# Side-chain swaps in a minibinder against a Boletales Smr domain protein

A phenylalanine on a loop stood out in an otherwise mostly helical site on the target, an Smr domain-containing protein from Boletales. An 80-residue minibinder lay across this site on two helices.

Target sequence, possibly one domain of the protein: MAQCYQQSKEAYERHDRARAKALSDEGKRHALKMETLHADASATIFKENNRERDACEVDLHGLFVKEAIVYSEKAVTGARQRGYSEIRLIVGQGNHSESISRLKPALQEDVQMRGHHIEVDPKNPGVLVVQLGDS

Starting binder: SAEEEELIDALFELMTQLEEAIIKILKKIQKRREEGKEEDEEARERAFRKLRAILQLYQFFHEIWDELMEIFEELDEEEQ

This is the structural model for those sequences.
């Protein structure tokens, strides 16, 4: 009698551990899927917003902050390598302001930390101007 | 606990629905581009706003899932 109870208890605990592992694995699959979808969406937005833009101007509006920083870093590096004296980052000023309120200061801080002068275009608050010269 | 498992299962189902919605929007955008259809800028911006909103919601629920798993692990340790 005691051996049968112990075997039943051990089988239940194995099932519980297997269920916990299955839930953890499913959560990890969703995490990987989220990363993939976030990257695909960001690439889609960036590509569509920049199809016809010169290398001295990049449109970052509508991107999440983390991806916008990555894209801006690549754009700044590319513009500097091409010999441009400045690059314009379009961040928008629209009525959809939650991302704009966080994007501007994050980009300003990141670009400044990388050693470039950056300021808001005094004629267009939706544009940040990055100086790539010796000043 | 059965209630905790039901909550986790509901959260996973919601996350799956959001994943499918994101994929549908991305495929629609790509299909229109491949067909050479020109969309006015407003229609494109509406699609992007939907995409961003759904992604933001999806990320929020994933953060909730992370918090729930941390809490459940703490409770299981206390029962030992």
């Amino acid at each position: 009698m005691a051996q049968c109870y112990q075997q039943s208890k051990e089988a239940y605990e194995r099932h519980d551990r297997a269920r916990a592992k299955a839930l953890s694995d499913e959560g990890k699959r969703h995490a990987l899927k989220m990363e993939t979808l976030h990257a695909d969406a960001s690439a889609t937005i960036f590509k569509e917003n920049n199809r016809e833009r010169d290398a001295c101007e990049v449109d970052l509006h509508g991107l999440f902050v983390k991806e916008a920083i990555v894209y801006s870093e690549k754009a700044v590096t590319g513009a500097r390598q091409r010999g441009y004296s400045e690059i314009r980052l379009i961040v928008g000023q629209g009525n959809h302001s939650e991302s704009i309120s966080r994007l501007k200061p994050a980009l300003q801080e990141d670009v400044q930390m990388r050693g470039h002068h950056i300021e808001v275009d005094p004629k267009n608050p939706g544009v940040l101007v990055v100086q790539l010269g010796d000043s | 606990s059965a209630e905790e498992e039901e909550l986790i299962d509901a959260l996973f189902e919601l996350m799956t629905q959001l994943e499918e919605a994101i994929i549908k929007i991305l495929k629609k955008i790509q299909k229109r581009r491949e067909e050479g259809k020109e969309e006015d800028e407003e229609a494109r911006e509406r699609a992007f706003r939907k995409l961003r909103a759904i992604l933001q919601l999806y990320q929020f629920f994933h953060e909730i899932w992370d918090e729930l798993m941390e809490i459940f692990e703490e409770l299981d340790e206390e029962e030992q």

Every structure and binding effect described here was computed, not measured. Each candidate made one swap in the baseline, the best design up to that point, and only improvements were carried forward.

## R33M

The R33M swap was predicted to be neutral for binding. On binder helix 1, R33 had formed a salt bridge with target E48 while sitting near the like charge of K47. Methionine rested against target T44, K47 and E48, so losing an attraction may have been offset by losing a repulsion.

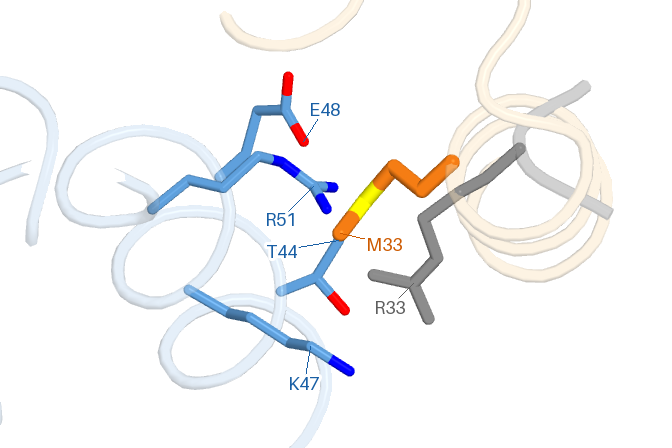
R33M, with the old side chain gray, the new one orange, and target T44, K47, E48 and R51 blue. The close-ups each come from a single predicted structure, whose polar contacts are dashed; only those that persist from model to model count as bonds in the text.

## W65Y

For the W65Y candidate, binding was expected to be stronger than the baseline's. On helix 2, tryptophan had covered target G27. Tyrosine kept that contact and added a hydrogen bond to the backbone of target L23. Glycine leaves the nearby helix backbone accessible, which plausibly suited a ring tipped with a hydroxyl. Y65 entered the baseline.

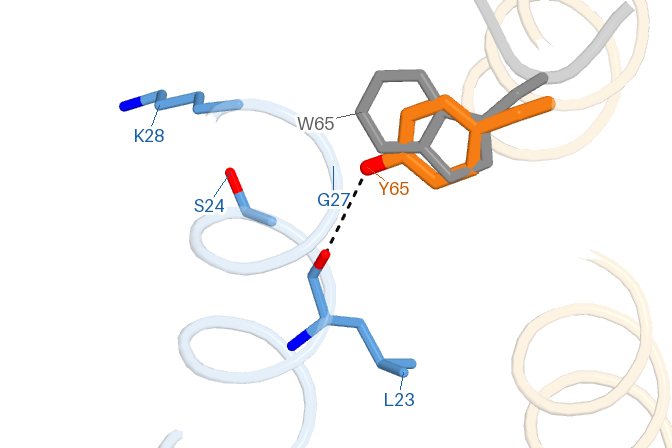
W65Y beside target L23, S24, G27 and K28.

## Q56R

Introduced into the baseline, Q56R produced no net change in predicted binding. Glutamine and arginine both leaned from helix 2 onto target F64, the loop phenylalanine, and the added charge found no partner.

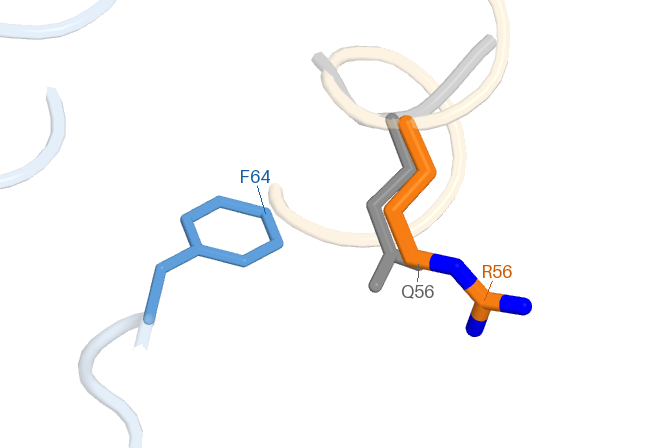
Q56R beside target F64.

## E45M

What E45M did to modelled binding was weaken it. The helix 2 glutamate had hydrogen-bonded to target H61, whereas methionine made no lasting contact. Losing that polar link probably mattered, although other contacts went too, including binder R52 against target F64.

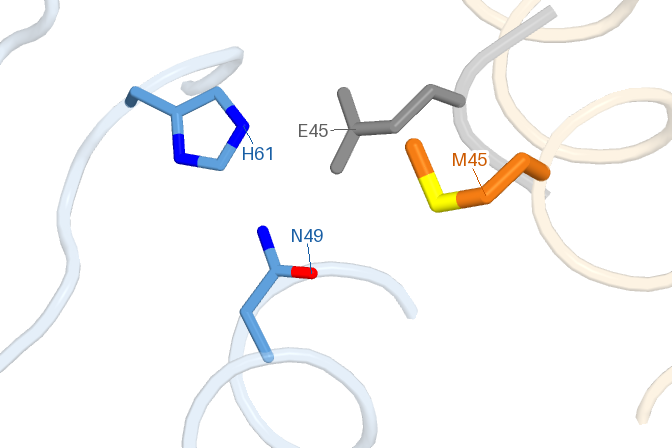
E45M with target N49 and H61.

## I23V

The I23V candidate and the baseline were predicted to bind about equally. Isoleucine on helix 1 had pressed against target L37, which the shorter valine only grazed. Close contact from this position appeared dispensable.

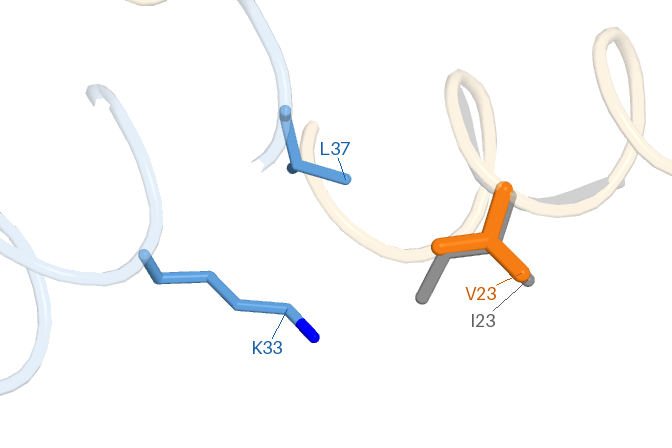
I23V near target K33 and L37.

## R33Y

For R33Y, binding was expected to hold. In this baseline, R33 paired with target E48 but lay near the positive R51. Tyrosine rested on E48 with neither charge interaction, suggesting the same even trade as with methionine.

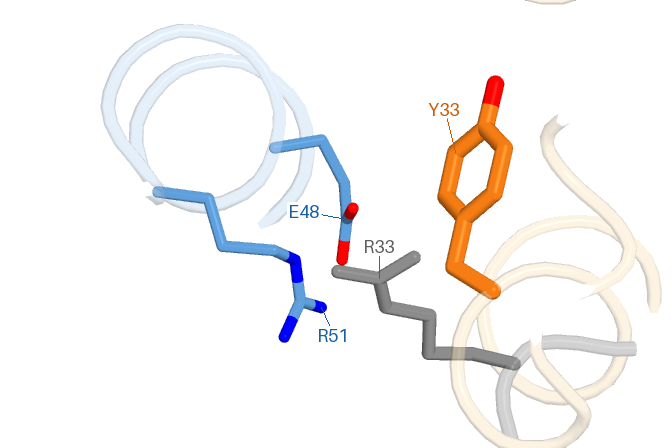
R33Y with target E48 and R51.

## Y58R

The Y58R swap hurt predicted binding. On helix 2, tyrosine had lain against target M34 and hydrogen-bonded to the backbone of H30 and M34. Arginine kept the packing and the H30 bond, while binder Q59 lost its contact with M34. A charge beside this nonpolar patch was a likely cause of the decline.

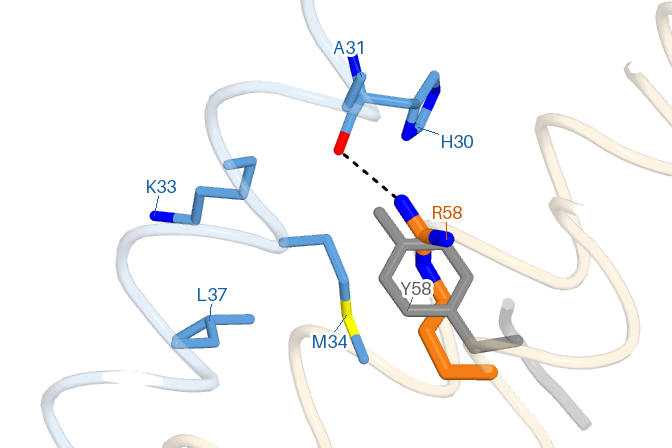
Y58R among target H30, A31, K33, M34 and L37.

## E5G

The E5G candidate was expected to bind on par with the baseline. Near the start of helix 1, glutamate had touched target L23 and formed a salt bridge with R19, but also sat near the negative D16. Glycine gave up nearly all of this, so favorable and unfavorable contacts may have cancelled.

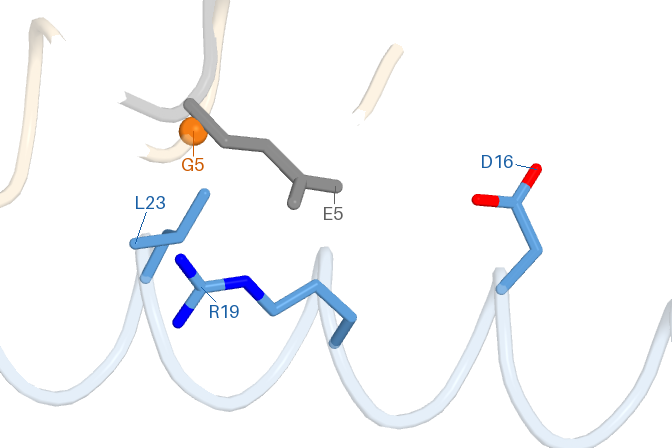
E5G near target D16, R19 and L23.

## F12V

Placed in the baseline, F12V produced a loss in computed binding. The helix 1 phenylalanine had spread over target L23, E26, G27 and H30, while valine merely brushed E26 and H30. A broad ring probably filled the space above the glycine as a short, branched side chain could not.

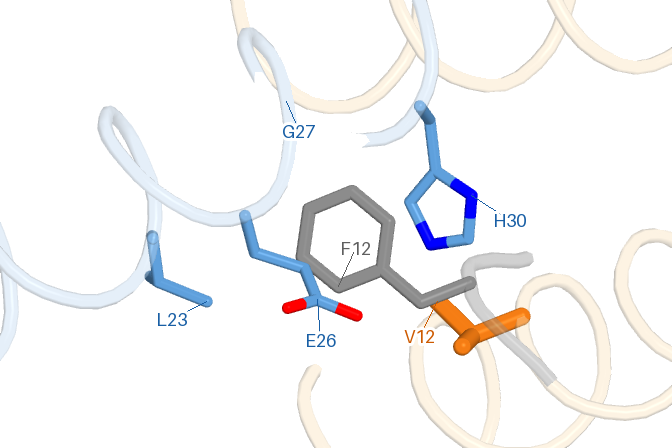
F12V with target L23, E26, G27 and H30.

## D9V

D9V left predicted binding about where it was. Aspartate on helix 1 had been attracted to target R19 while lying near the like charge of E26. Valine shed both interactions and only skimmed target L23, apparently another balanced exchange.

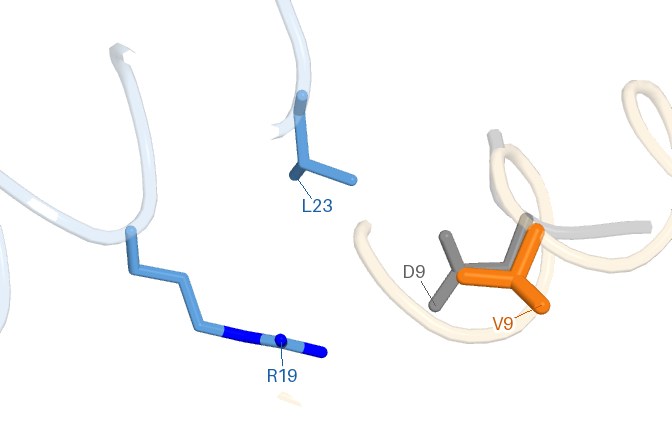
D9V beside target R19 and L23.

## I8V

Set against the baseline, I8V came out about level in modelled binding. Isoleucine on helix 1 had sat against target L23, and valine scarcely reached it. Binder F12 also covered that leucine, which may have made the trim tolerable.

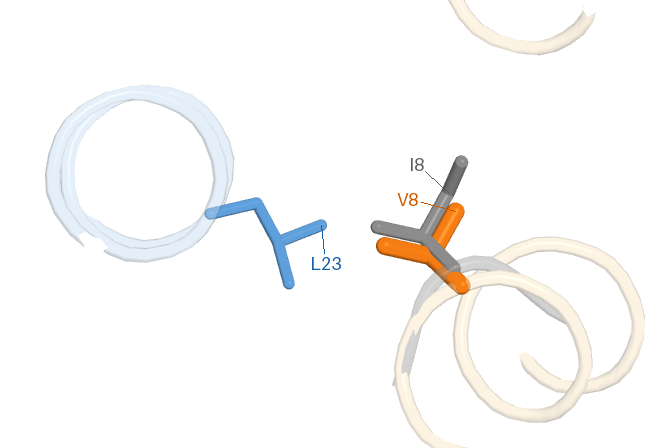
I8V next to target L23.

## I22V

For I22V, the prediction was that binding would hold. Both side chains reached target L37 from helix 1, so isoleucine's extra carbon seemed to contribute little.

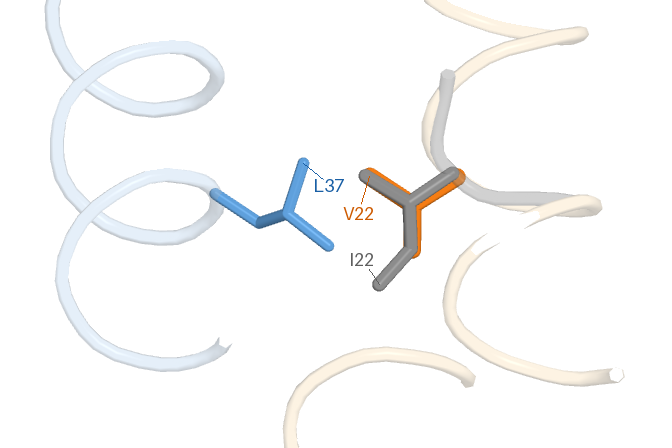
I22V next to target L37.

## L26Y

The L26Y swap hurt predicted binding severely. Leucine on helix 1 had fitted against target A41 and T44. With tyrosine, the binder could not be placed reliably, leaving no new contacts to inspect. The longer, rigid side chain may have lacked room where the helices came close.

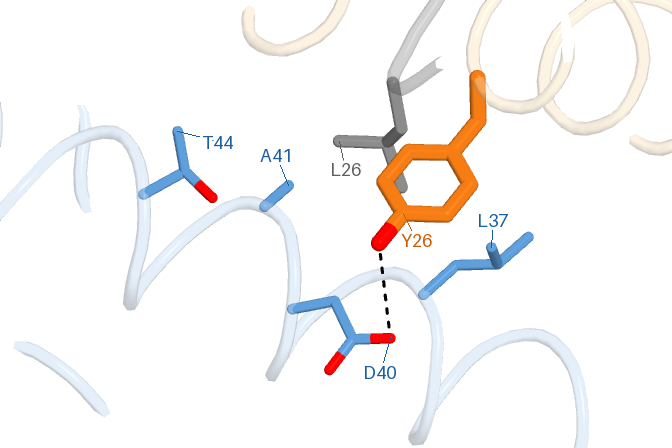
L26Y with target L37, D40, A41 and T44.

## M15Q

For the M15Q candidate, expected binding roughly matched the baseline's. Methionine and glutamine each lay against target H30 from helix 1. Similar reach seemed to count for more than polarity beside this histidine.

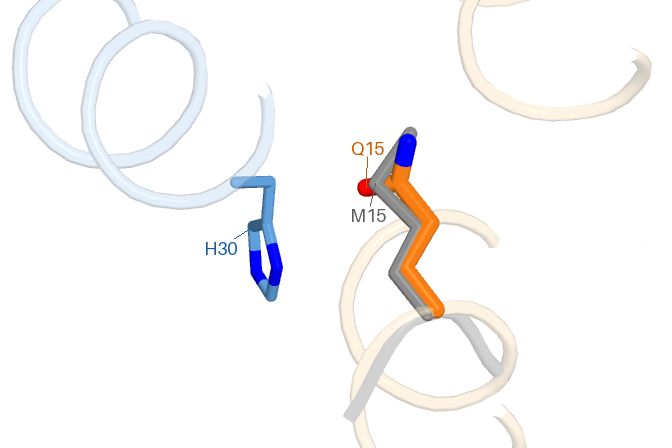
M15Q beside target H30.

## L51Y

Introduced into the baseline, L51Y produced a large loss in predicted binding. Leucine on helix 2 had nestled against target A41, and the tyrosine candidate yielded no trustworthy arrangement of the complex. As at binder position 26, crowding over the small alanine was a reasonable but unconfirmed explanation.

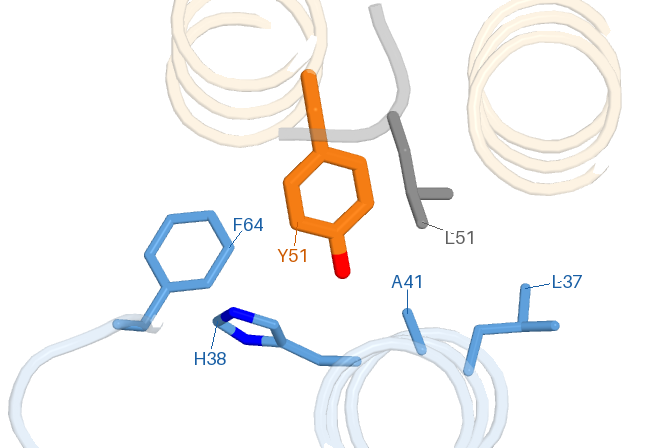
L51Y among target L37, H38, A41 and F64.

## Y58L

What Y58L did to computed binding was strengthen it. Leucine stayed against target M34 and gave up tyrosine's hydrogen bonds to the target backbone. No new contact accounted for the gain. Taken with Y58R, it suggested that a compact nonpolar side chain suited the methionine better than one with a polar or charged tip. L58 joined Y65 in the baseline.

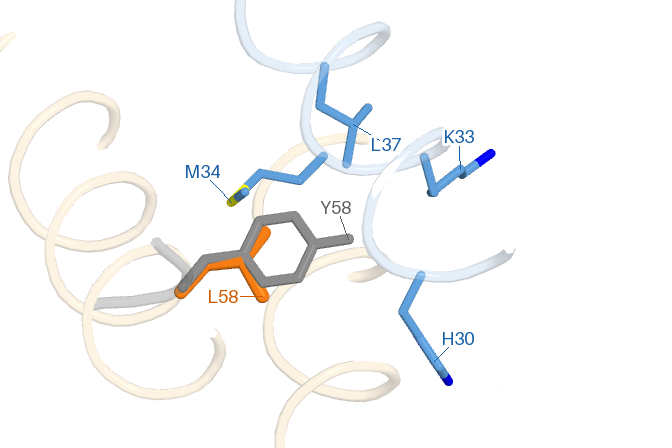
Y58L with target H30, K33, M34 and L37.

## F72Y

F72Y and the baseline were predicted to bind about the same. Phenylalanine on helix 2 had made no persistent target contact, whereas tyrosine met target A20 and L23. Binder M69 also gained contacts, but binder E5 left L23 and binder D76 approached the like charge of target D16, possibly offsetting any benefit.

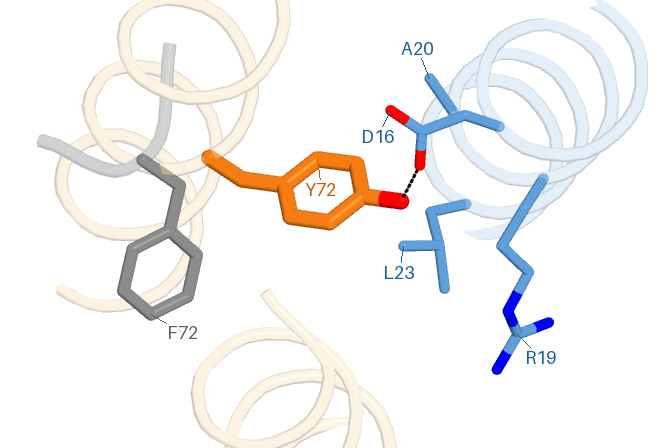
F72Y near target D16, R19, A20 and L23.

## Y58L/W65Y and the target's preferences

The best design carried Y58L/W65Y, and its predicted binding was far better than the starting binder's.

Final binder: SAEEEELIDALFELMTQLEEAIIKILKKIQKRREEGKEEDEEARERAFRKLRAILQLLQFFHEIYDELMEIFEELDEEEQ

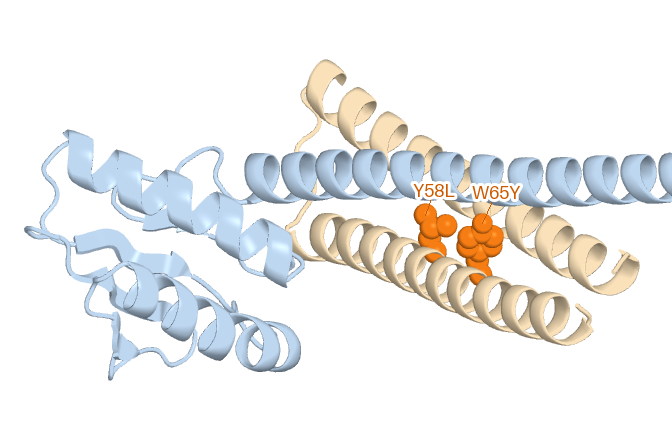
The whole final complex, with the target pale blue, the binder pale orange and the Y58L/W65Y side chains as orange spheres.

The predictions favored side chains matched in size to the target's helical face. Around target G27, they preferred aromatic rings: phenylalanine over valine at binder position 12, and at 65 a tyrosine able to hydrogen-bond to the backbone. Against target M34, they favored leucine at binder position 58 over tyrosine, with arginine poorer still. Over target A41, they favored keeping binder L26 and L51, where tyrosine caused the largest losses. At the target loop bearing H61, a hydrogen-bonding glutamate at binder position 45 did better than methionine.

Binder positions 5, 8, 9, 15, 22, 23, 33, 56 and 72 each tolerated the single swaps tried, without a clear gain. The salt bridges from positions 5, 9 and 33 all lay near a like charge, and none was individually needed. What the predictions argued against was adding bulk over target A41, placing a positive charge beside M34, removing the ring that covered G27 and H30, or giving up the polar partner of H61.